Engineer: How does a binder grip a surface where exposed hydrophobic side chains lie among arginines, histidines and acids? That is the problem posed by this site on a DUF4304 domain-containing protein from Devosiaceae.

The target is: MTIPDALQTYVQRGIFKSFNAQPDQRKFDFVWLNRKRMHVHWNAGRNAIVFKDVLHNIPARSRHYREVRAYLKGRTSPDLPAHRRVDPDLFDLVCENHKSVVSVGLRLKSGSQGAAVRRLTALVHELFIYHHDRWPEYMYENFGSPLE

The starting minibinder is: MEAYEIRYLEKALKIAGKTLEEAKKMPLEDLIEVGQKLVKKLREIGDPNKFIYVFFFRDVIYEVLRKRHPNLSDKEALEAFNEILDIVEEAYD

This is the structural model for those sequences.
Amino acid sequence: MTIPDALQTYVQRGIFKSFNAQPDQRKFDFVWLNRKRMHVHWNAGRNAIVFKDVLHNIPARSRHYREVRAYLKGRTSPDLPAHRRVDPDLFDLVCENHKSVVSVGLRLKSGSQGAAVRRLTALVHELFIYHHDRWPEYMYENFGSPLE
Amino acid sequence: MEAYEIRYLEKALKIAGKTLEEAKKMPLEDLIEVGQKLVKKLREIGDPNKFIYVFFFRDVIYEVLRKRHPNLSDKEALEAFNEILDIVEEAYD
């Protein structure tokens, strides 16, 4: 299952709304969590899929960003159940902060494209849920209502 | 599982008419049907945020799967789990 096909399963299930794909099948956008328009980049040359700009207003030299990185690093722990774990044998985590805007992704090692979409989509969901619990004022100011 | 995650899970199960204790004791086949019902109800609501309840339902599926099949490797358990999720989440597309 390719990156575009795997993303389309979420469209077909009604999870992603207003889905668009660029003609080269490298960039996608859709409405999802907190009614935010998500932007996904597939870089086949680097074998990496990235949810671009998922969290804004998080300065790189902040406690908040340190906690984001710690949270993401913790998602590789062998103590996590397999369905929650970013397996470092299959993927490398990508976490970038450019001008206080955070992007999160996976670089595929031995992991398949379908597995990458499944794990990364779940990881972004987990990241938002974590933020609604840990950083509720940030989420209210930047994203509005809670996820439920 | 964190306390706030348990609260979401309990709300999800209430939508499907179940308690957490009931769900953890169900045969896997019955749990799949509960999940399909949940997805159907959430799609009728039409709010993308409400799919958070399906997300937490996954942990119960995984727990029951591992309990029922304790000799599965992590790889085998994940493969079986993902097949079950596809069944649950594809219902009423």

Analyst: It has to cover nonpolar surface while finding partners for the polar groups it buries. All structures and binding effects here are predicted by computation, not measured. Each candidate makes replacements in the binder and is compared with the reference, the best design so far.

Engineer: What does N49→Q, in a loop, do?

Analyst: The modelled interaction is essentially unchanged, so the starting design stays the reference. The longer amide trades a hydrogen bond to the backbone of target N34 for one to target R35, and still touches target L147.

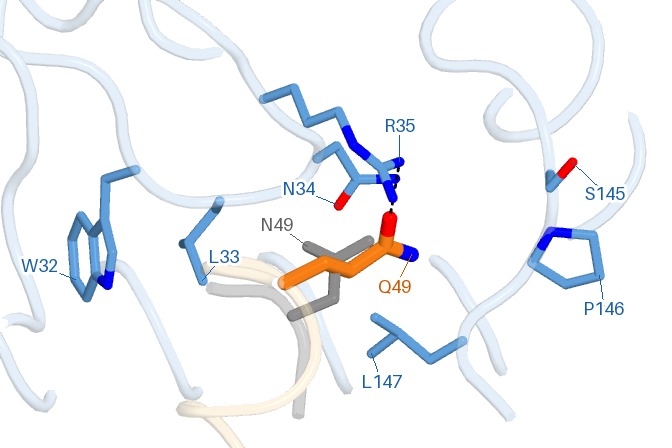
Binder N49→Q, with the old side chain gray, the new one orange, and target residues including N34, R35 and L147 blue. Throughout, dashed lines are the polar contacts of just the one model drawn; the text goes by what most predictions agree on, which may be fewer bonds.

Engineer: And Y4→K in helix 1 with Y62→N in helix 4?

Analyst: That is a predicted loss. Lysine gives up the tyrosine's packing against target I129, Y130 and D133, while asparagine keeps target H83 but loses P81. Either replacement could be responsible.

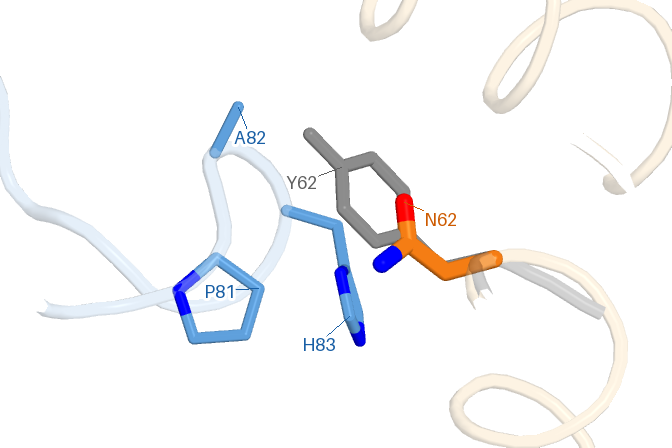
Binder Y62→N beside target P81, A82 and H83.

Engineer: How does Y4→D fare?

Analyst: The modelled interaction gets weaker. The ring's contacts vanish, and a negative charge now sits near target D133. Lost packing and repulsion probably both contribute.

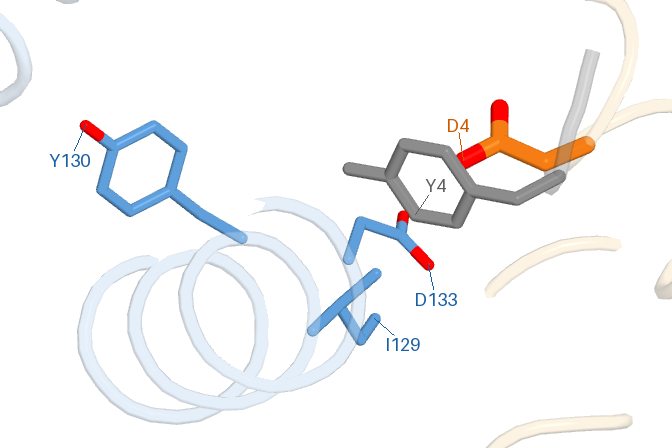
Binder Y4→D beside target I129, Y130 and D133.

Engineer: What about N82→E in helix 5 with D93→E at the binder's tip?

Analyst: This candidate shows a predicted loss. Binder E82 turns a packing contact with target R118 into a salt bridge, E93 has no lasting partner, and binder K11 loses its bridge to target E148. These contacts don't clearly explain the result.

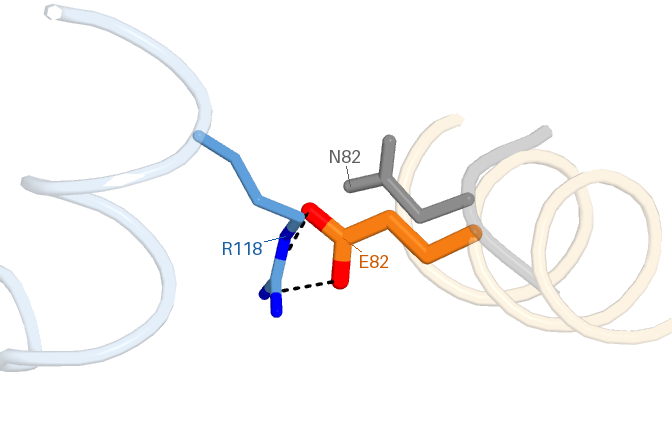
Binder N82→E beside target R118.

Engineer: What happens with Y4→K alone?

Analyst: The modelled interaction weakens. Lysine only grazes target H132 and D133, although its charge complements the aspartate. Since both an acid and a base do worse here, the missing ring is the likely common cause.

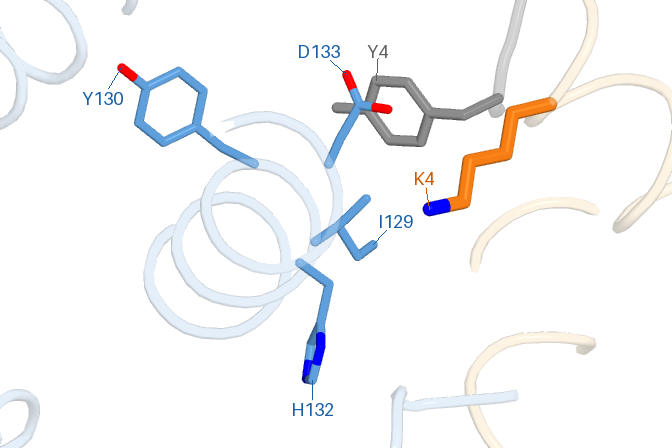
Binder Y4→K with target I129, Y130, H132 and D133.

Engineer: And F55→N in helix 4, together with D93→N?

Analyst: The pair brings a predicted loss. Binder F55 lies across target A122, H125, E126 and I129, a helical surface that the small, polar asparagine hardly reaches. Binder position 93 is peripheral before and after, so I suspect the lost ring, though it isn't changed alone.

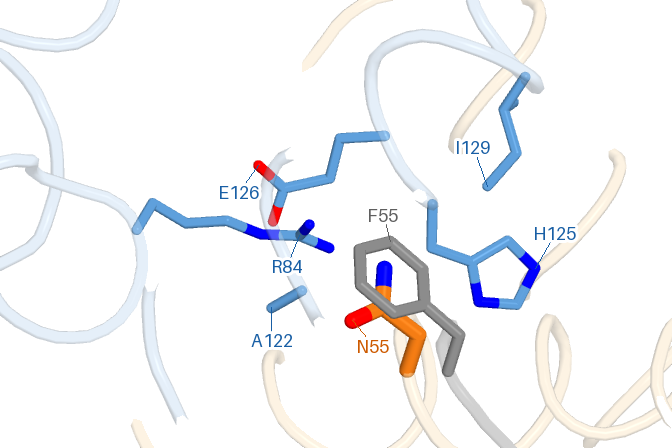
Binder F55→N with target R84, A122, H125, E126 and I129.

Engineer: What does Y8→F do in helix 1?

Analyst: Predicted binding holds level. Without its hydroxyl, the ring leaves target I129 and only brushes E148, which suggests that those contacts add little.

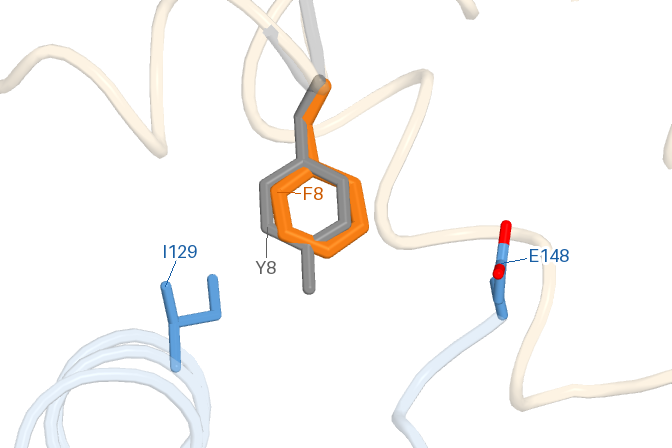
Binder Y8→F near target I129 and E148.

Engineer: How about D47→E in a loop with E90→R in helix 5?

Analyst: There is no appreciable predicted change. Binder D47's salt bridge to target R35 disappears, as does binder E90's to target R13, and the binder shifts on the surface. Those bridges seem dispensable, at least in the shifted arrangement.

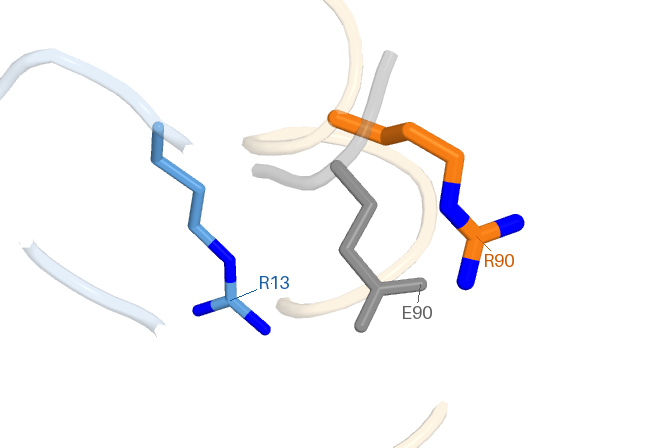
Binder E90→R near target R13.

Engineer: And K50→D in helix 4 with D74→Y in helix 5?

Analyst: The predicted loss is large. Binder K50's hydrogen bond to the backbone of target E148 goes, along with the binder's salt bridges to target E148 and R35. Tyrosine touches target A82 just as aspartate does. An acid facing the target's acidic end is a plausible cause, but the replacements aren't separated.

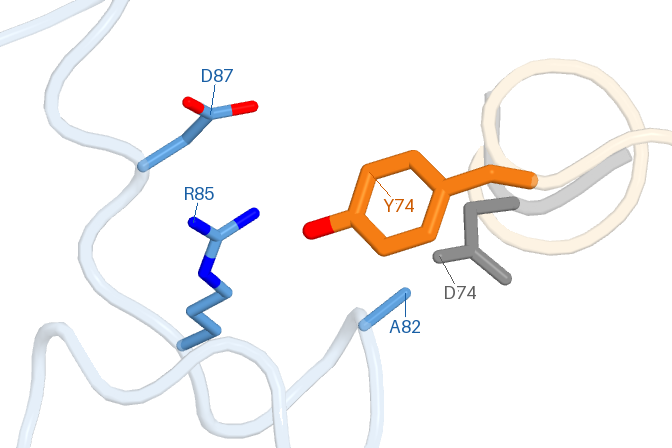
Binder D74→Y with target A82, R85 and D87.

Engineer: What comes of Y4→F with D93→T?

Analyst: The modelled interaction is about as strong as before. Phenylalanine loses target Y130 but still rests against I129 and D133, and threonine, like aspartate, only skims target Q12. That fits the ring mattering more than the hydroxyl at binder position 4.

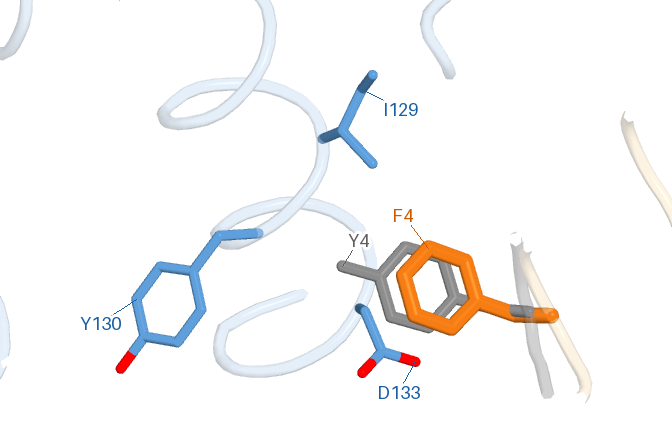
Binder Y4→F beside target I129, Y130 and D133.

Engineer: And Y62→Q with D74→N?

Analyst: The modelled interaction gets much weaker. Glutamine keeps target H83 but loses P81, and asparagine lets go of target A82. The binder also shifts, and its Y4 parts from target I129. The original pair may help seat the binder, though their shares are unresolved.

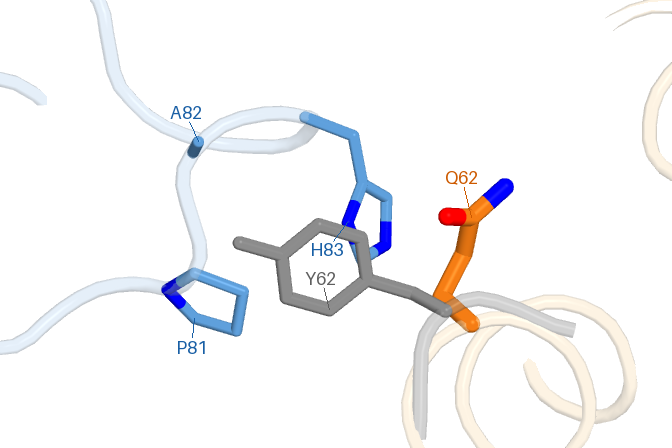
Binder Y62→Q beside target P81, A82 and H83.

Engineer: What about F55→M with D59→E, both in helix 4?

Analyst: The prediction hardly moves, so the starting design is still the reference. Methionine retains the ring's contacts with target A122 and H125. Glutamate preserves the hydrogen bond to target H83 and the salt bridge to R84. Each seems to conserve enough of the original chemistry.

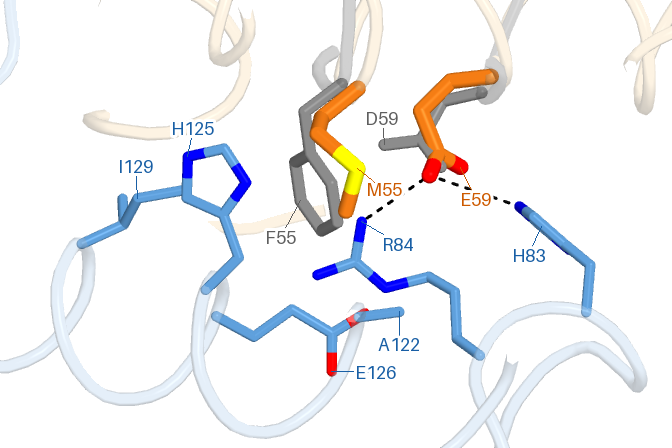
Binder F55→M and D59→E with target residues including H83, R84, A122 and H125.

Engineer: How does F51→Q in helix 4 fare with D93→R?

Analyst: It gives a predicted gain, and this candidate becomes the reference. Glutamine has only glancing contact with target I15, where phenylalanine packs, and arginine stays at the fringe of target Q12. The contacts don't explain the gain or show which replacement supplies it.

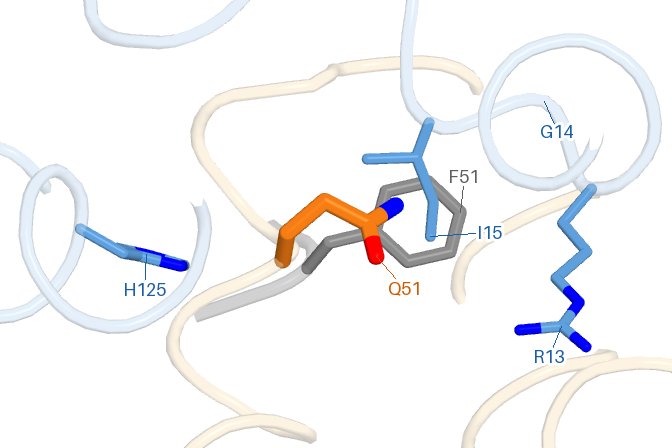
Binder F51→Q with target R13, G14, I15 and H125.

Engineer: On that background, what do L85→E and Y92→F in helix 5 do?

Analyst: The modelled interaction gets stronger, and both are carried forward. Leucine scarcely meets target R118, whereas glutamate forms a salt bridge with it. Neither ring at binder position 92 holds a contact in this comparison. The bridge is the likelier explanation, although it isn't isolated.

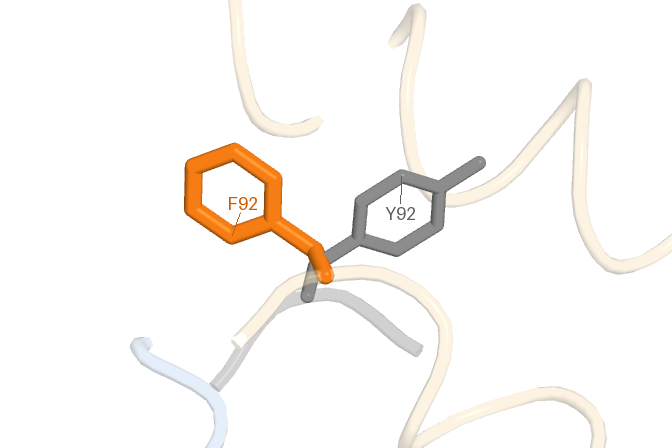
Binder Y92→F, with no target residue close enough to be drawn.

Engineer: And D59→I?

Analyst: That produces a large predicted loss. Isoleucine still lies against target H83 and R84, but can form neither aspartate's hydrogen bond nor its salt bridge. It probably covers these polar groups without compensating them.

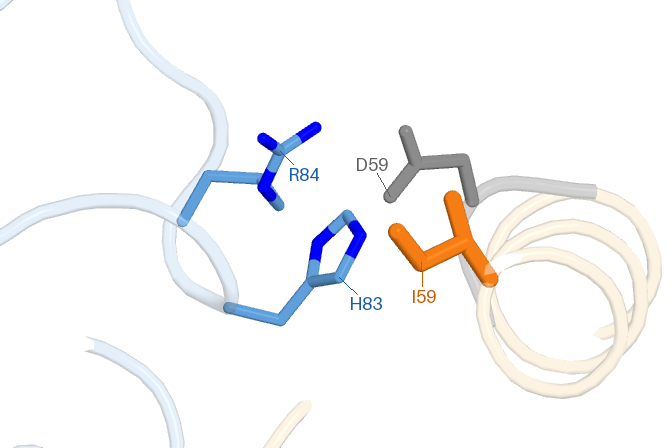
Binder D59→I beside target H83 and R84.

Engineer: What does I52→T do in helix 4?

Analyst: It yields a predicted gain and joins the reference. Threonine gives up target L147 but keeps I129, and adds hydrogen bonds to target H125 and E148. The backbone of binder residues 50 to 52 now also bonds to target E148. A small side chain with both a methyl and a hydroxyl seems suited to this partly polar spot.

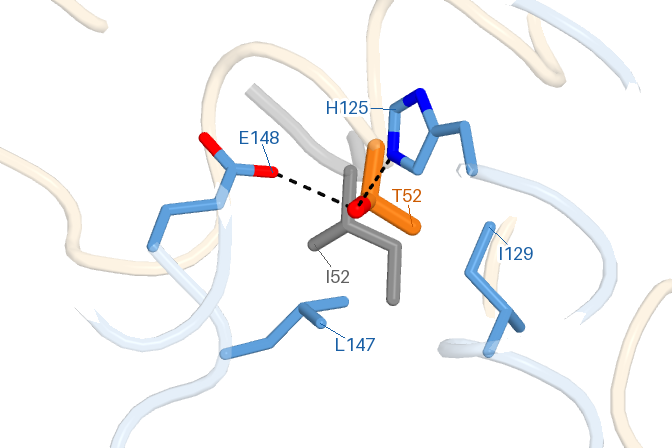
Binder I52→T with target H125, I129, L147 and E148.

Engineer: And D59→I combined with I61→A, also in helix 4?

Analyst: The modelled interaction gets weaker, so neither is kept. Isoleucine again removes the polar bonds to target H83 and R84, and binder F55 loses contact with target R84. Binder position 61 has no stable target contact either way, so the missing acid is the probable cause.

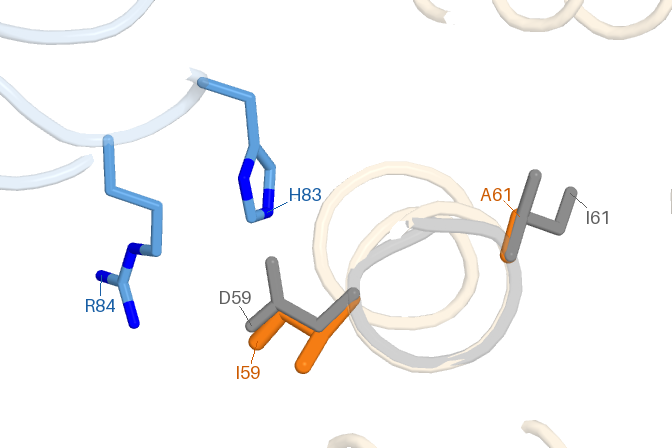
Binder D59→I and I61→A with target H83 and R84.

Engineer: Which design is best overall?

Analyst: The one carrying F51→Q, I52→T, L85→E, Y92→F and D93→R. It shows a large predicted gain over the start, and its interface is modelled with confidence.

Its sequence is: MEAYEIRYLEKALKIAGKTLEEAKKMPLEDLIEVGQKLVKKLREIGDPNKQTYVFFFRDVIYEVLRKRHPNLSDKEALEAFNEIEDIVEEAFR

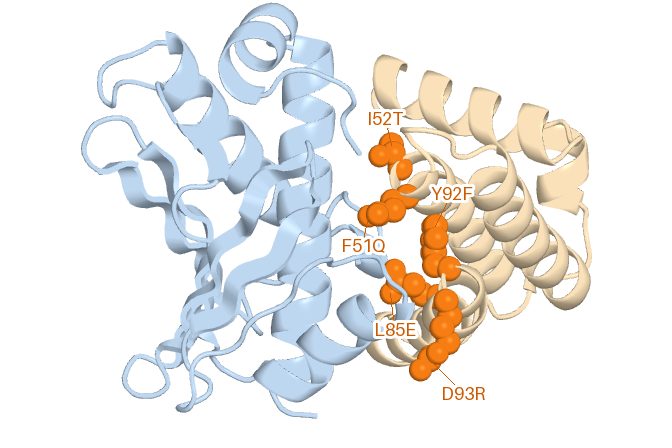
The whole final complex, with the target pale blue, the binder pale orange and side chains that differ from the start as orange spheres.

Engineer: So what does this target want from a binder?

Analyst: The predictions favor nonpolar bulk along the target helix bearing A122 and I129: an aromatic ring at binder position 4, and phenylalanine or methionine at 55. At binder position 52, where target I129 meets H125 and E148, they prefer threonine to isoleucine.

They also favor an acid at binder position 59 for target H83 and R84, and probably one at binder position 85 for target R118. Binder D86, E89 and E90 pair with target R13, although E90 appears replaceable. Binder Q51 and R93 are supported only as a pair, and F92 only alongside E85.

The predictions argue against a charge at binder position 4 or a hydrophobic substitute for the acid at 59. Less certainly, because the replacements come in pairs, they argue against a small polar residue at binder position 55, and for keeping binder K50 near target E148 and binder Y62 and D74 against target P81 to H83. An added salt bridge is no guarantee of a predicted gain, as the candidate with N82→E shows.